Side-chain requirements of a nanobody interface with a DUF2288 domain-containing protein

The site examined on this DUF2288 domain-containing protein from Myxococcota posed a problem of mixed chemistry. Nonpolar side chains and exposed backbone lay beside glutamates and lysines, so a binder had to cover hydrophobic surface without stranding charged groups away from water. All structures and binding outcomes described here were computational predictions, and none was measured.

Target sequence: MRETLLASMGPIEFSDIRAHLARGAVILVDPSLDLLEVGEAVARDDKARVGTWIEKGLIGKPTLEQIEAWSKIEGPAWTSLVVQPFVLIREGVTSNEPS

Starting nanobody sequence: DVQLVESGGGLVQAGGSLRLSCAASGFTLSDYNMYWGRQAPGKGREWVSGIFPILGHLAYASSVKGRFTISRDNAKNTLYLQMNNLKPEDTALYYCVKSPGGSLIAPEDIIKYGYWGQGTQVTVSS

Here is the predicted structure of the unmutated complex.
């Protein structure tokens, strides 16, 4: 399971997010959370753990105001993770940059 | 022009039931985190229950879990709180609360930045 989820993780731009929003599939994840850890909990239907994150405001549905703000951003500014039928979206792109 | 109008409060004996309603206008209720909050005499505001669009999640404060049920009717744009087995400690002014525009809002920010209605009084006699 973890390897399959990890293989789906990657950068995403607004045009692709918009398609997932249209089908109601987007779960917004706070940048403080490990996207893979959240994805595993969703995939296992761990309602207690996912519910705790929802109640703390760390997972939610994007609002119209947020979507409008996102529409002004060019390029792949988010990380996605697929947990069918959902797509988890976190602000920022995971990077292993050598500097 | 967000408006939240609570109703259904009243005086009830301990062990009784009440159903609160919140008629919402100016927004689509199902697009936002919605809450019931309350303020008991001499106390600060507290959240009581929440209904979250994401994954159909419902939440309850520990003091009301098993006794209160939050629900909504999207066609009427109305939020409900069914309150059973009421206790004197439940006496409070009850409010319907809309989250601000962001879905990732910490619970303490709902107290500070949420849109609160005018409230409906619930009084539970012993």

Residues were numbered sequentially along each chain, without an antibody numbering scheme. The starting nanobody engaged the target mainly through CDR2 and CDR3, and each mutant was compared with the working design, the best obtained up to that point.

1. P107V, in CDR3, was predicted to stabilize the complex. Binder Pro107 had rested against target Lys56, whereas Val107 packed on the neighboring Glu55 and formed a backbone-to-backbone hydrogen bond with it. Binder Ala106 took over the contact with Lys56. Proline lacks an amide hydrogen and restricts the backbone, so its replacement may have let the loop pair with the end of this target helix. The mutant became the working design.

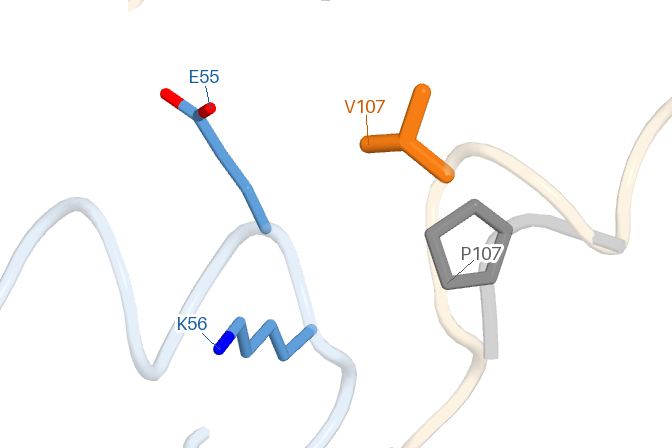
P107V is shown near target Glu55 and Lys56, with the old side chain in gray, the new one in orange and target residues in blue. Throughout, dashed lines are the polar contacts of just the one model drawn; the text follows the consensus of the predictions, so the two can differ.

2. H57W, in CDR2, was computed to be strongly unfavorable. Binder His57 had lain against target Gly51, Ile54 and Glu55, hydrogen-bonding to the glutamate. No reliable pose was obtained with tryptophan, whose larger ring probably could not fit against the helix while preserving that bond. His57 was retained.

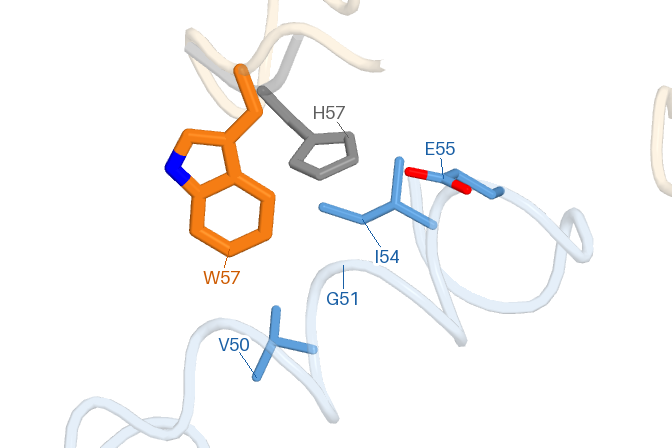
H57W is superimposed on the earlier pose beside target Val50, Gly51, Ile54 and Glu55.

3. The calculation strongly disfavored G102V, in CDR3. Binder Gly102 had only grazed target Thr63, yet the valine mutant could not be placed with confidence. Since little direct contact was at stake, the branched side chain may have crowded the interface or restricted the loop's conformation. Glycine stayed.

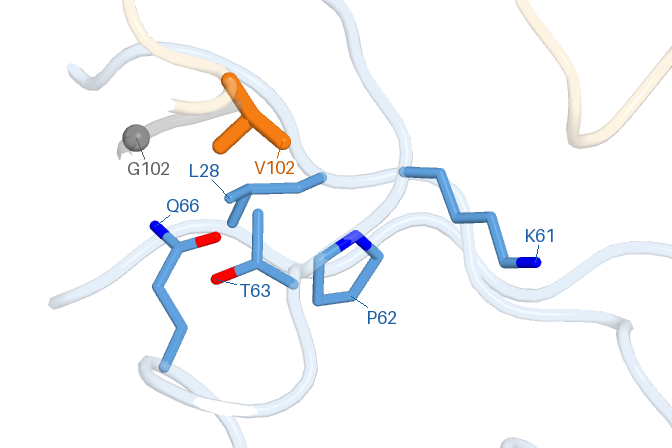
G102V is overlaid on the earlier pose near target Leu28, Lys61, Pro62, Thr63 and Gln66.

4. The CDR2 double mutant P53Q/L55F was superior by the score. Binder Gln53 packed on target Lys61, as proline had. Phe55 kept the leucine's contacts with target Ile27 and Phe86 and also reached Val50 and Val42. In CDR3, Ser103 lost hydrogen bonds to target Gln66 and the Lys61 backbone, while Leu104 exchanged target Leu28 for Gly60. Fuller coverage of the hydrophobic patch plausibly outweighed these losses, although the two mutations were not tested separately. Both entered the working design.

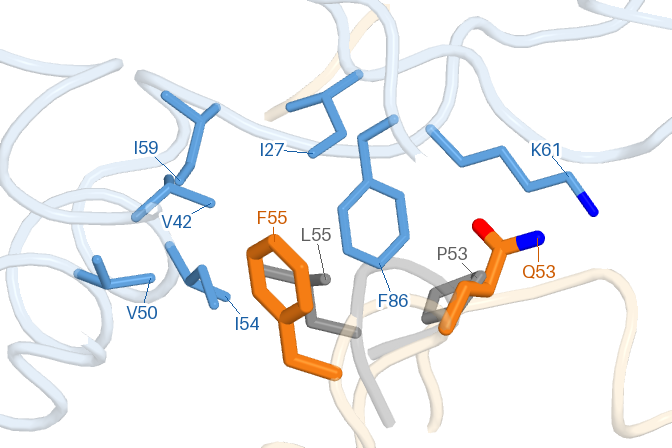
P53Q and L55F are shown with target Ile27, Val42, Val50, Lys61 and Phe86.

5. F52W, in CDR2, was predicted to destabilize the complex. Tryptophan packed on target Ile54 and Glu55 just as binder Phe52 had, and binder Leu104 gained a contact with target Leu58. The larger ring thus found no new partner, but the contacts did not explain the decline. The mutation was discarded.

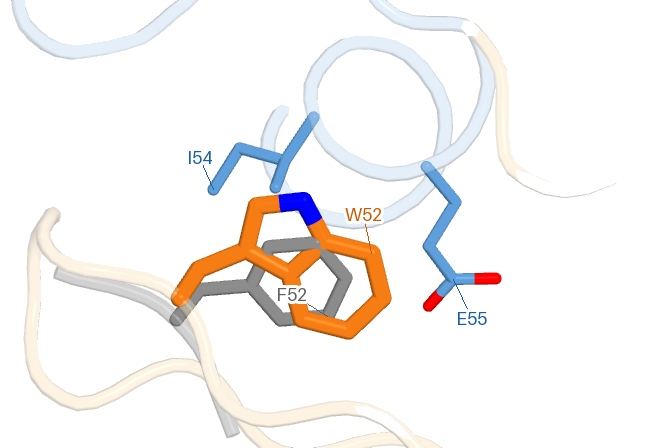
F52W is shown against target Ile54 and Glu55.

6. L104Y, in CDR3, was disfavored by the calculation. Binder Leu104 had covered target Gly57, Ile59 and Gly60. Tyrosine kept the glycine contacts, reached Lys61 and Thr63, and hydrogen-bonded to the Lys61 backbone, but it no longer touched Ile59. The added polar interaction apparently did not compensate for the lost aliphatic packing, and leucine remained.

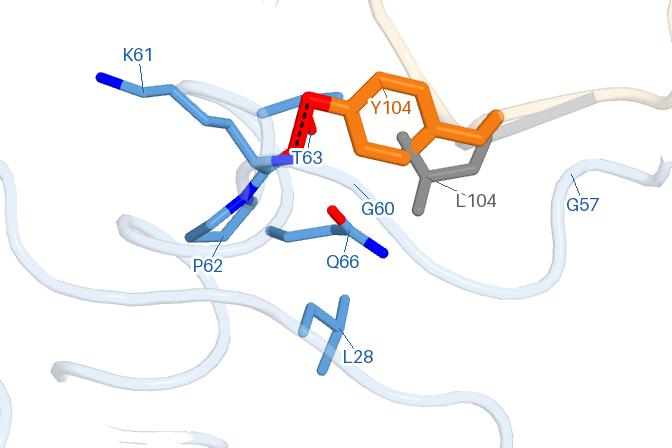
L104Y is shown beside target Gly57, Gly60, Lys61 and Thr63.

7. F55M, in CDR2, was computed to be unfavorable. Methionine reached the same target residues as binder Phe55, namely Ile27, Val42, Val50 and Phe86. The difference may have lain in the quality of packing, since a flexible chain offers less flat surface than a ring and loses more freedom on burial. Phe55 was kept.

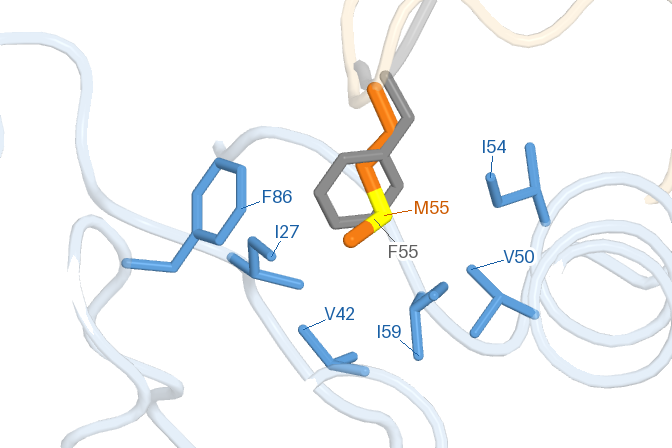
F55M is shown among target Ile27, Val42, Val50 and Phe86.

8. The calculation favored I54L, in CDR2. Binder Leu54 preserved the isoleucine's contacts with target Ile27, Ile54 and Gly60 and added Ile59, although neighboring Phe55 lost touch with target Val42. Because the two isomers have essentially the same volume, moving the branch away from the backbone probably improved the fit to this nonpolar surface. The mutation was carried forward.

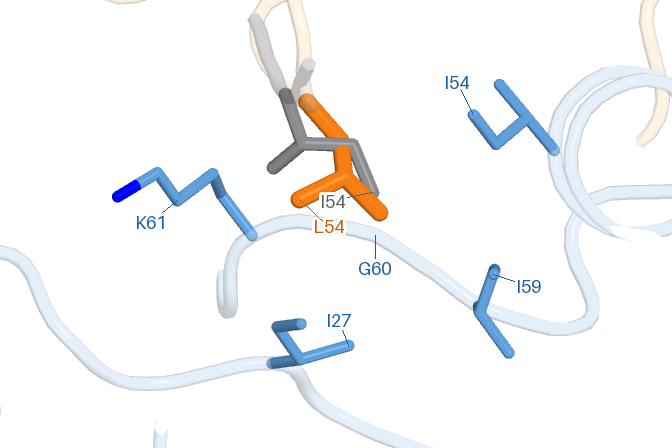
I54L is shown with target Ile27, Ile54, Ile59 and Gly60.

9. F55D and A59L, introduced together in CDR2, were predicted to destabilize the complex severely. Binder Phe55 had packed on target Ile27, Val50 and Phe86, and binder Ala59 on target Glu55, but the mutant yielded no trustworthy pose. Burying a carboxylate in the hydrophobic patch would be costly, and leucine might have crowded the glutamate. Their effects could not be separated, and neither was adopted.

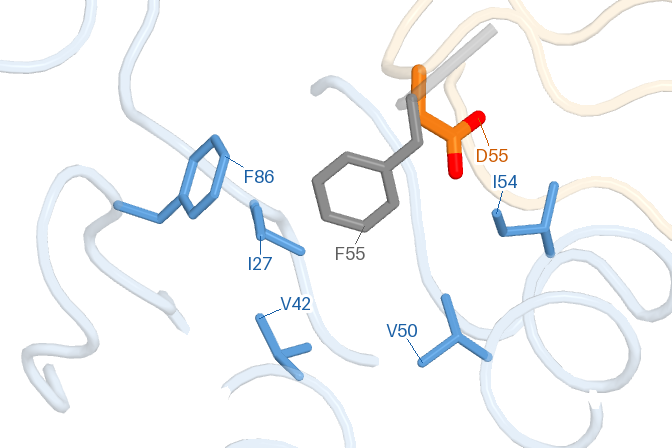
F55D is superimposed on the earlier pose among target Ile27, Val50, Ile54 and Phe86.

10. By the score, H57E in CDR2 was far inferior. The binding geometry became uncertain once binder His57, the hydrogen-bond partner of target Glu55, was replaced. An ionized glutamate could not donate that bond and would be expected to repel the target carboxylate. The working design was unchanged.

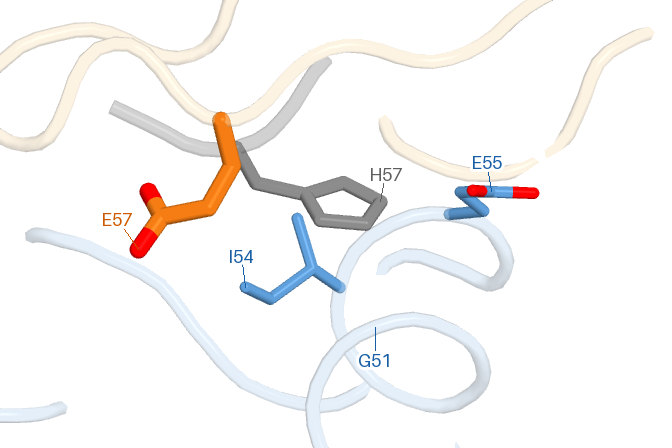
H57E is overlaid on the earlier pose next to target Gly51, Ile54 and Glu55.

11. F52Y, in CDR2, was computed to be unfavorable. The ring still packed on target Ile54 and Glu55, and binder Leu104 picked up target Asp30 and Leu58. The hydroxyl formed no hydrogen bond with the target, so, as with tryptophan, added bulk and polarity seemed to bring no return. The contacts offered no firmer explanation, and Phe52 stayed.

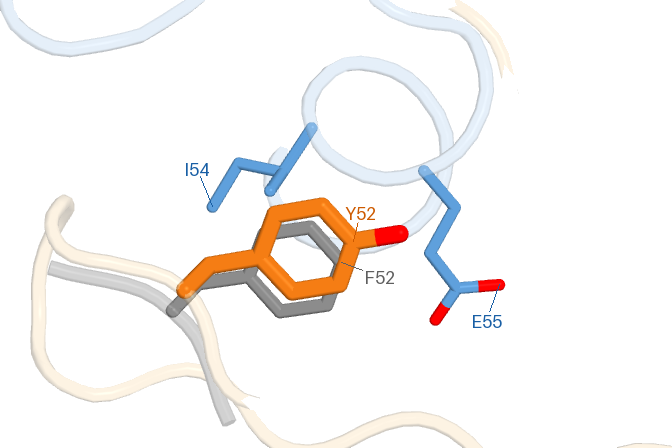
F52Y is shown beside target Ile54 and Glu55.

12. The CDR2 pair F52M/H57Q was strongly disfavored by the calculation. Binder Met52 still touched target Ile54, and binder Gln57 still touched Gly51 and Ile54, but both lost their packing on Glu55, and the hydrogen bond from position 57 disappeared. This shared loss suggested that the two rings had helped to anchor the glutamate, although neither mutation could be blamed alone. Both were discarded.

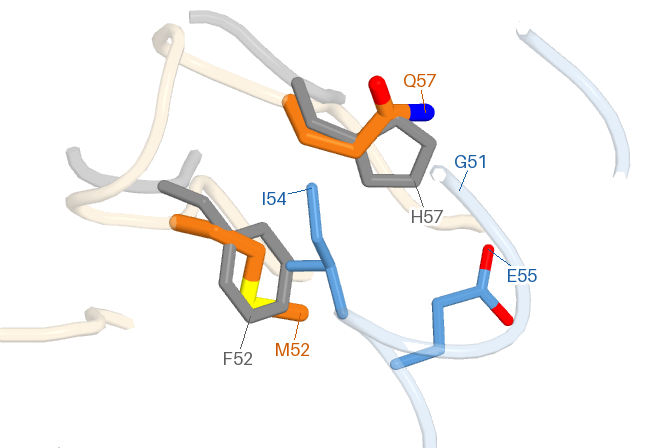
F52M and H57Q are shown with target Gly51, Ile54 and Glu55.

13. G102A, in CDR3, was computed to be essentially neutral. Binder Gly102 had made only glancing contact with target Thr63, Glu65 and Gln66, whereas Ala102 formed a backbone hydrogen bond to Glu65, with no evident net benefit. Together with the earlier valine mutant, this suggested that the position tolerated a methyl group but not a bulkier, branched one. The working design kept glycine.

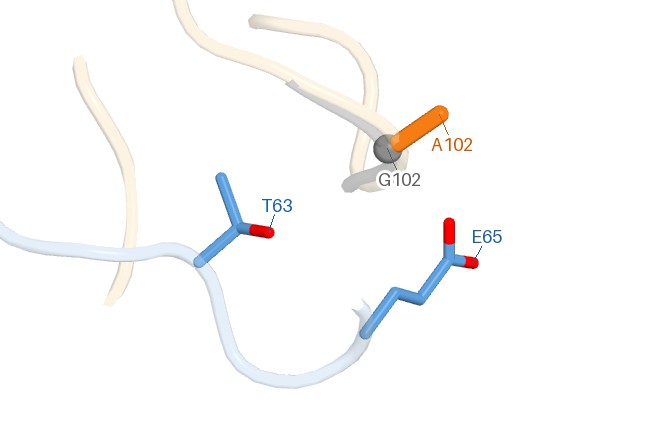
G102A is shown near target Thr63 and Glu65.

14. Combining L54Q in CDR2 with L104I in CDR3 was predicted to be highly destabilizing. Binder Leu54 had packed on target Ile27, Ile54, Ile59 and Gly60, and binder Leu104 on target Leu28, Gly57, Ile59 and Gly60. The mutant had no dependable pose. A polar amide on nonpolar surface, branching closer to the CDR3 backbone, or both could have been responsible. The two leucines were retained.

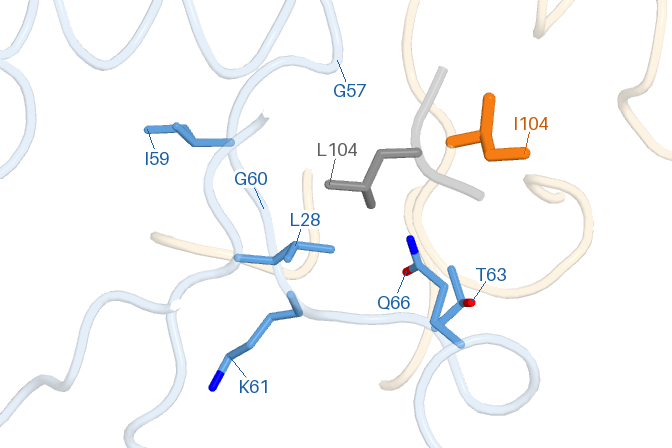
L104I is superimposed on the earlier pose near target Leu28, Gly57, Ile59 and Gly60.

15. F55I, in CDR2, was inferior by the score. Binder Ile55 touched only target Ile54, giving up the phenylalanine's contacts with Ile27, Val50 and Phe86. Hydrophobicity alone appeared insufficient, as the shorter side chain did not reach across the patch. The mutation was not kept.

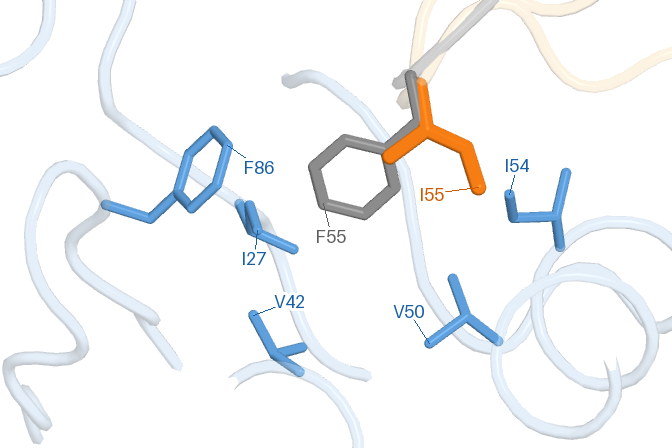
F55I is shown with target Ile27, Val50, Ile54 and Phe86.

16. Y32F in CDR1, combined with F55K in CDR2, was computed to be very unfavorable. Binder Tyr32 had only brushed target Leu64, whereas binder Phe55 had occupied the patch formed by target Ile27, Val50 and Phe86. No credible pose emerged. A charge in that patch was the likelier cause, though a contribution from the lost tyrosine hydroxyl could not be excluded. Neither mutation was adopted.

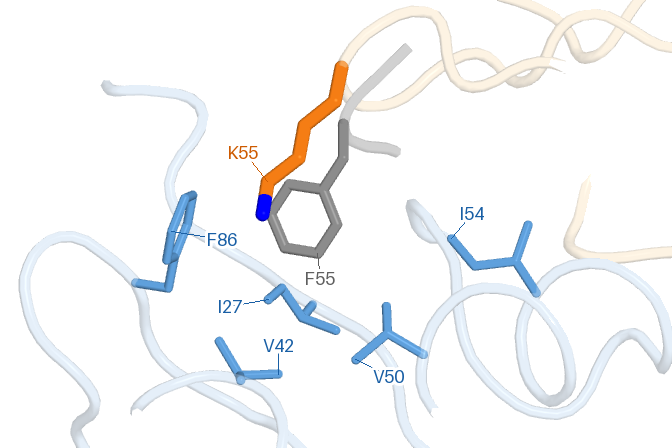
F55K is overlaid on the earlier pose among target Ile27, Val50, Ile54 and Phe86.

The best design overall was mutant 8, which carried P53Q, I54L, L55F and P107V. Its interface was modelled with confidence, and its predicted binding was far better than that of the starting nanobody.

Final nanobody sequence: DVQLVESGGGLVQAGGSLRLSCAASGFTLSDYNMYWGRQAPGKGREWVSGIFQLFGHLAYASSVKGRFTISRDNAKNTLYLQMNNLKPEDTALYYCVKSPGGSLIAVEDIIKYGYWGQGTQVTVSS

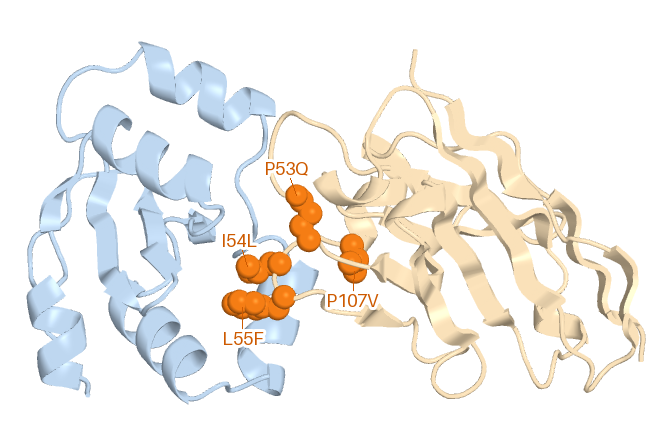
The final complex is shown with the target in pale blue, the binder in pale orange and the side chains that differ from the start as orange spheres.

Taken together, the predictions favored a hydrophobic center in which binder Phe55 covered target Ile27, Val50 and Phe86, while leucines at binder positions 54 and 104 met over target Ile59 and Gly60. Around target Glu55, they favored an unsubstituted phenyl ring at binder position 52, a hydrogen-bonding histidine at 57 and, at 107, a valine whose backbone could pair with the target's. Gln53 and Ala59 were compatible with this arrangement, although neither was tested in isolation, and position 102 was best kept to glycine or alanine.

The calculations argued against larger rings at binder positions 52, 57 and 104, an acid facing target Glu55, and methionine or isoleucine in place of Phe55. Charge at binder position 55 and a polar side chain at 54 also appeared best avoided, on the more limited evidence of double mutants. An added hydrogen bond did not by itself ensure a predicted gain, and side chains shaped to the target's nonpolar surface appeared to matter more.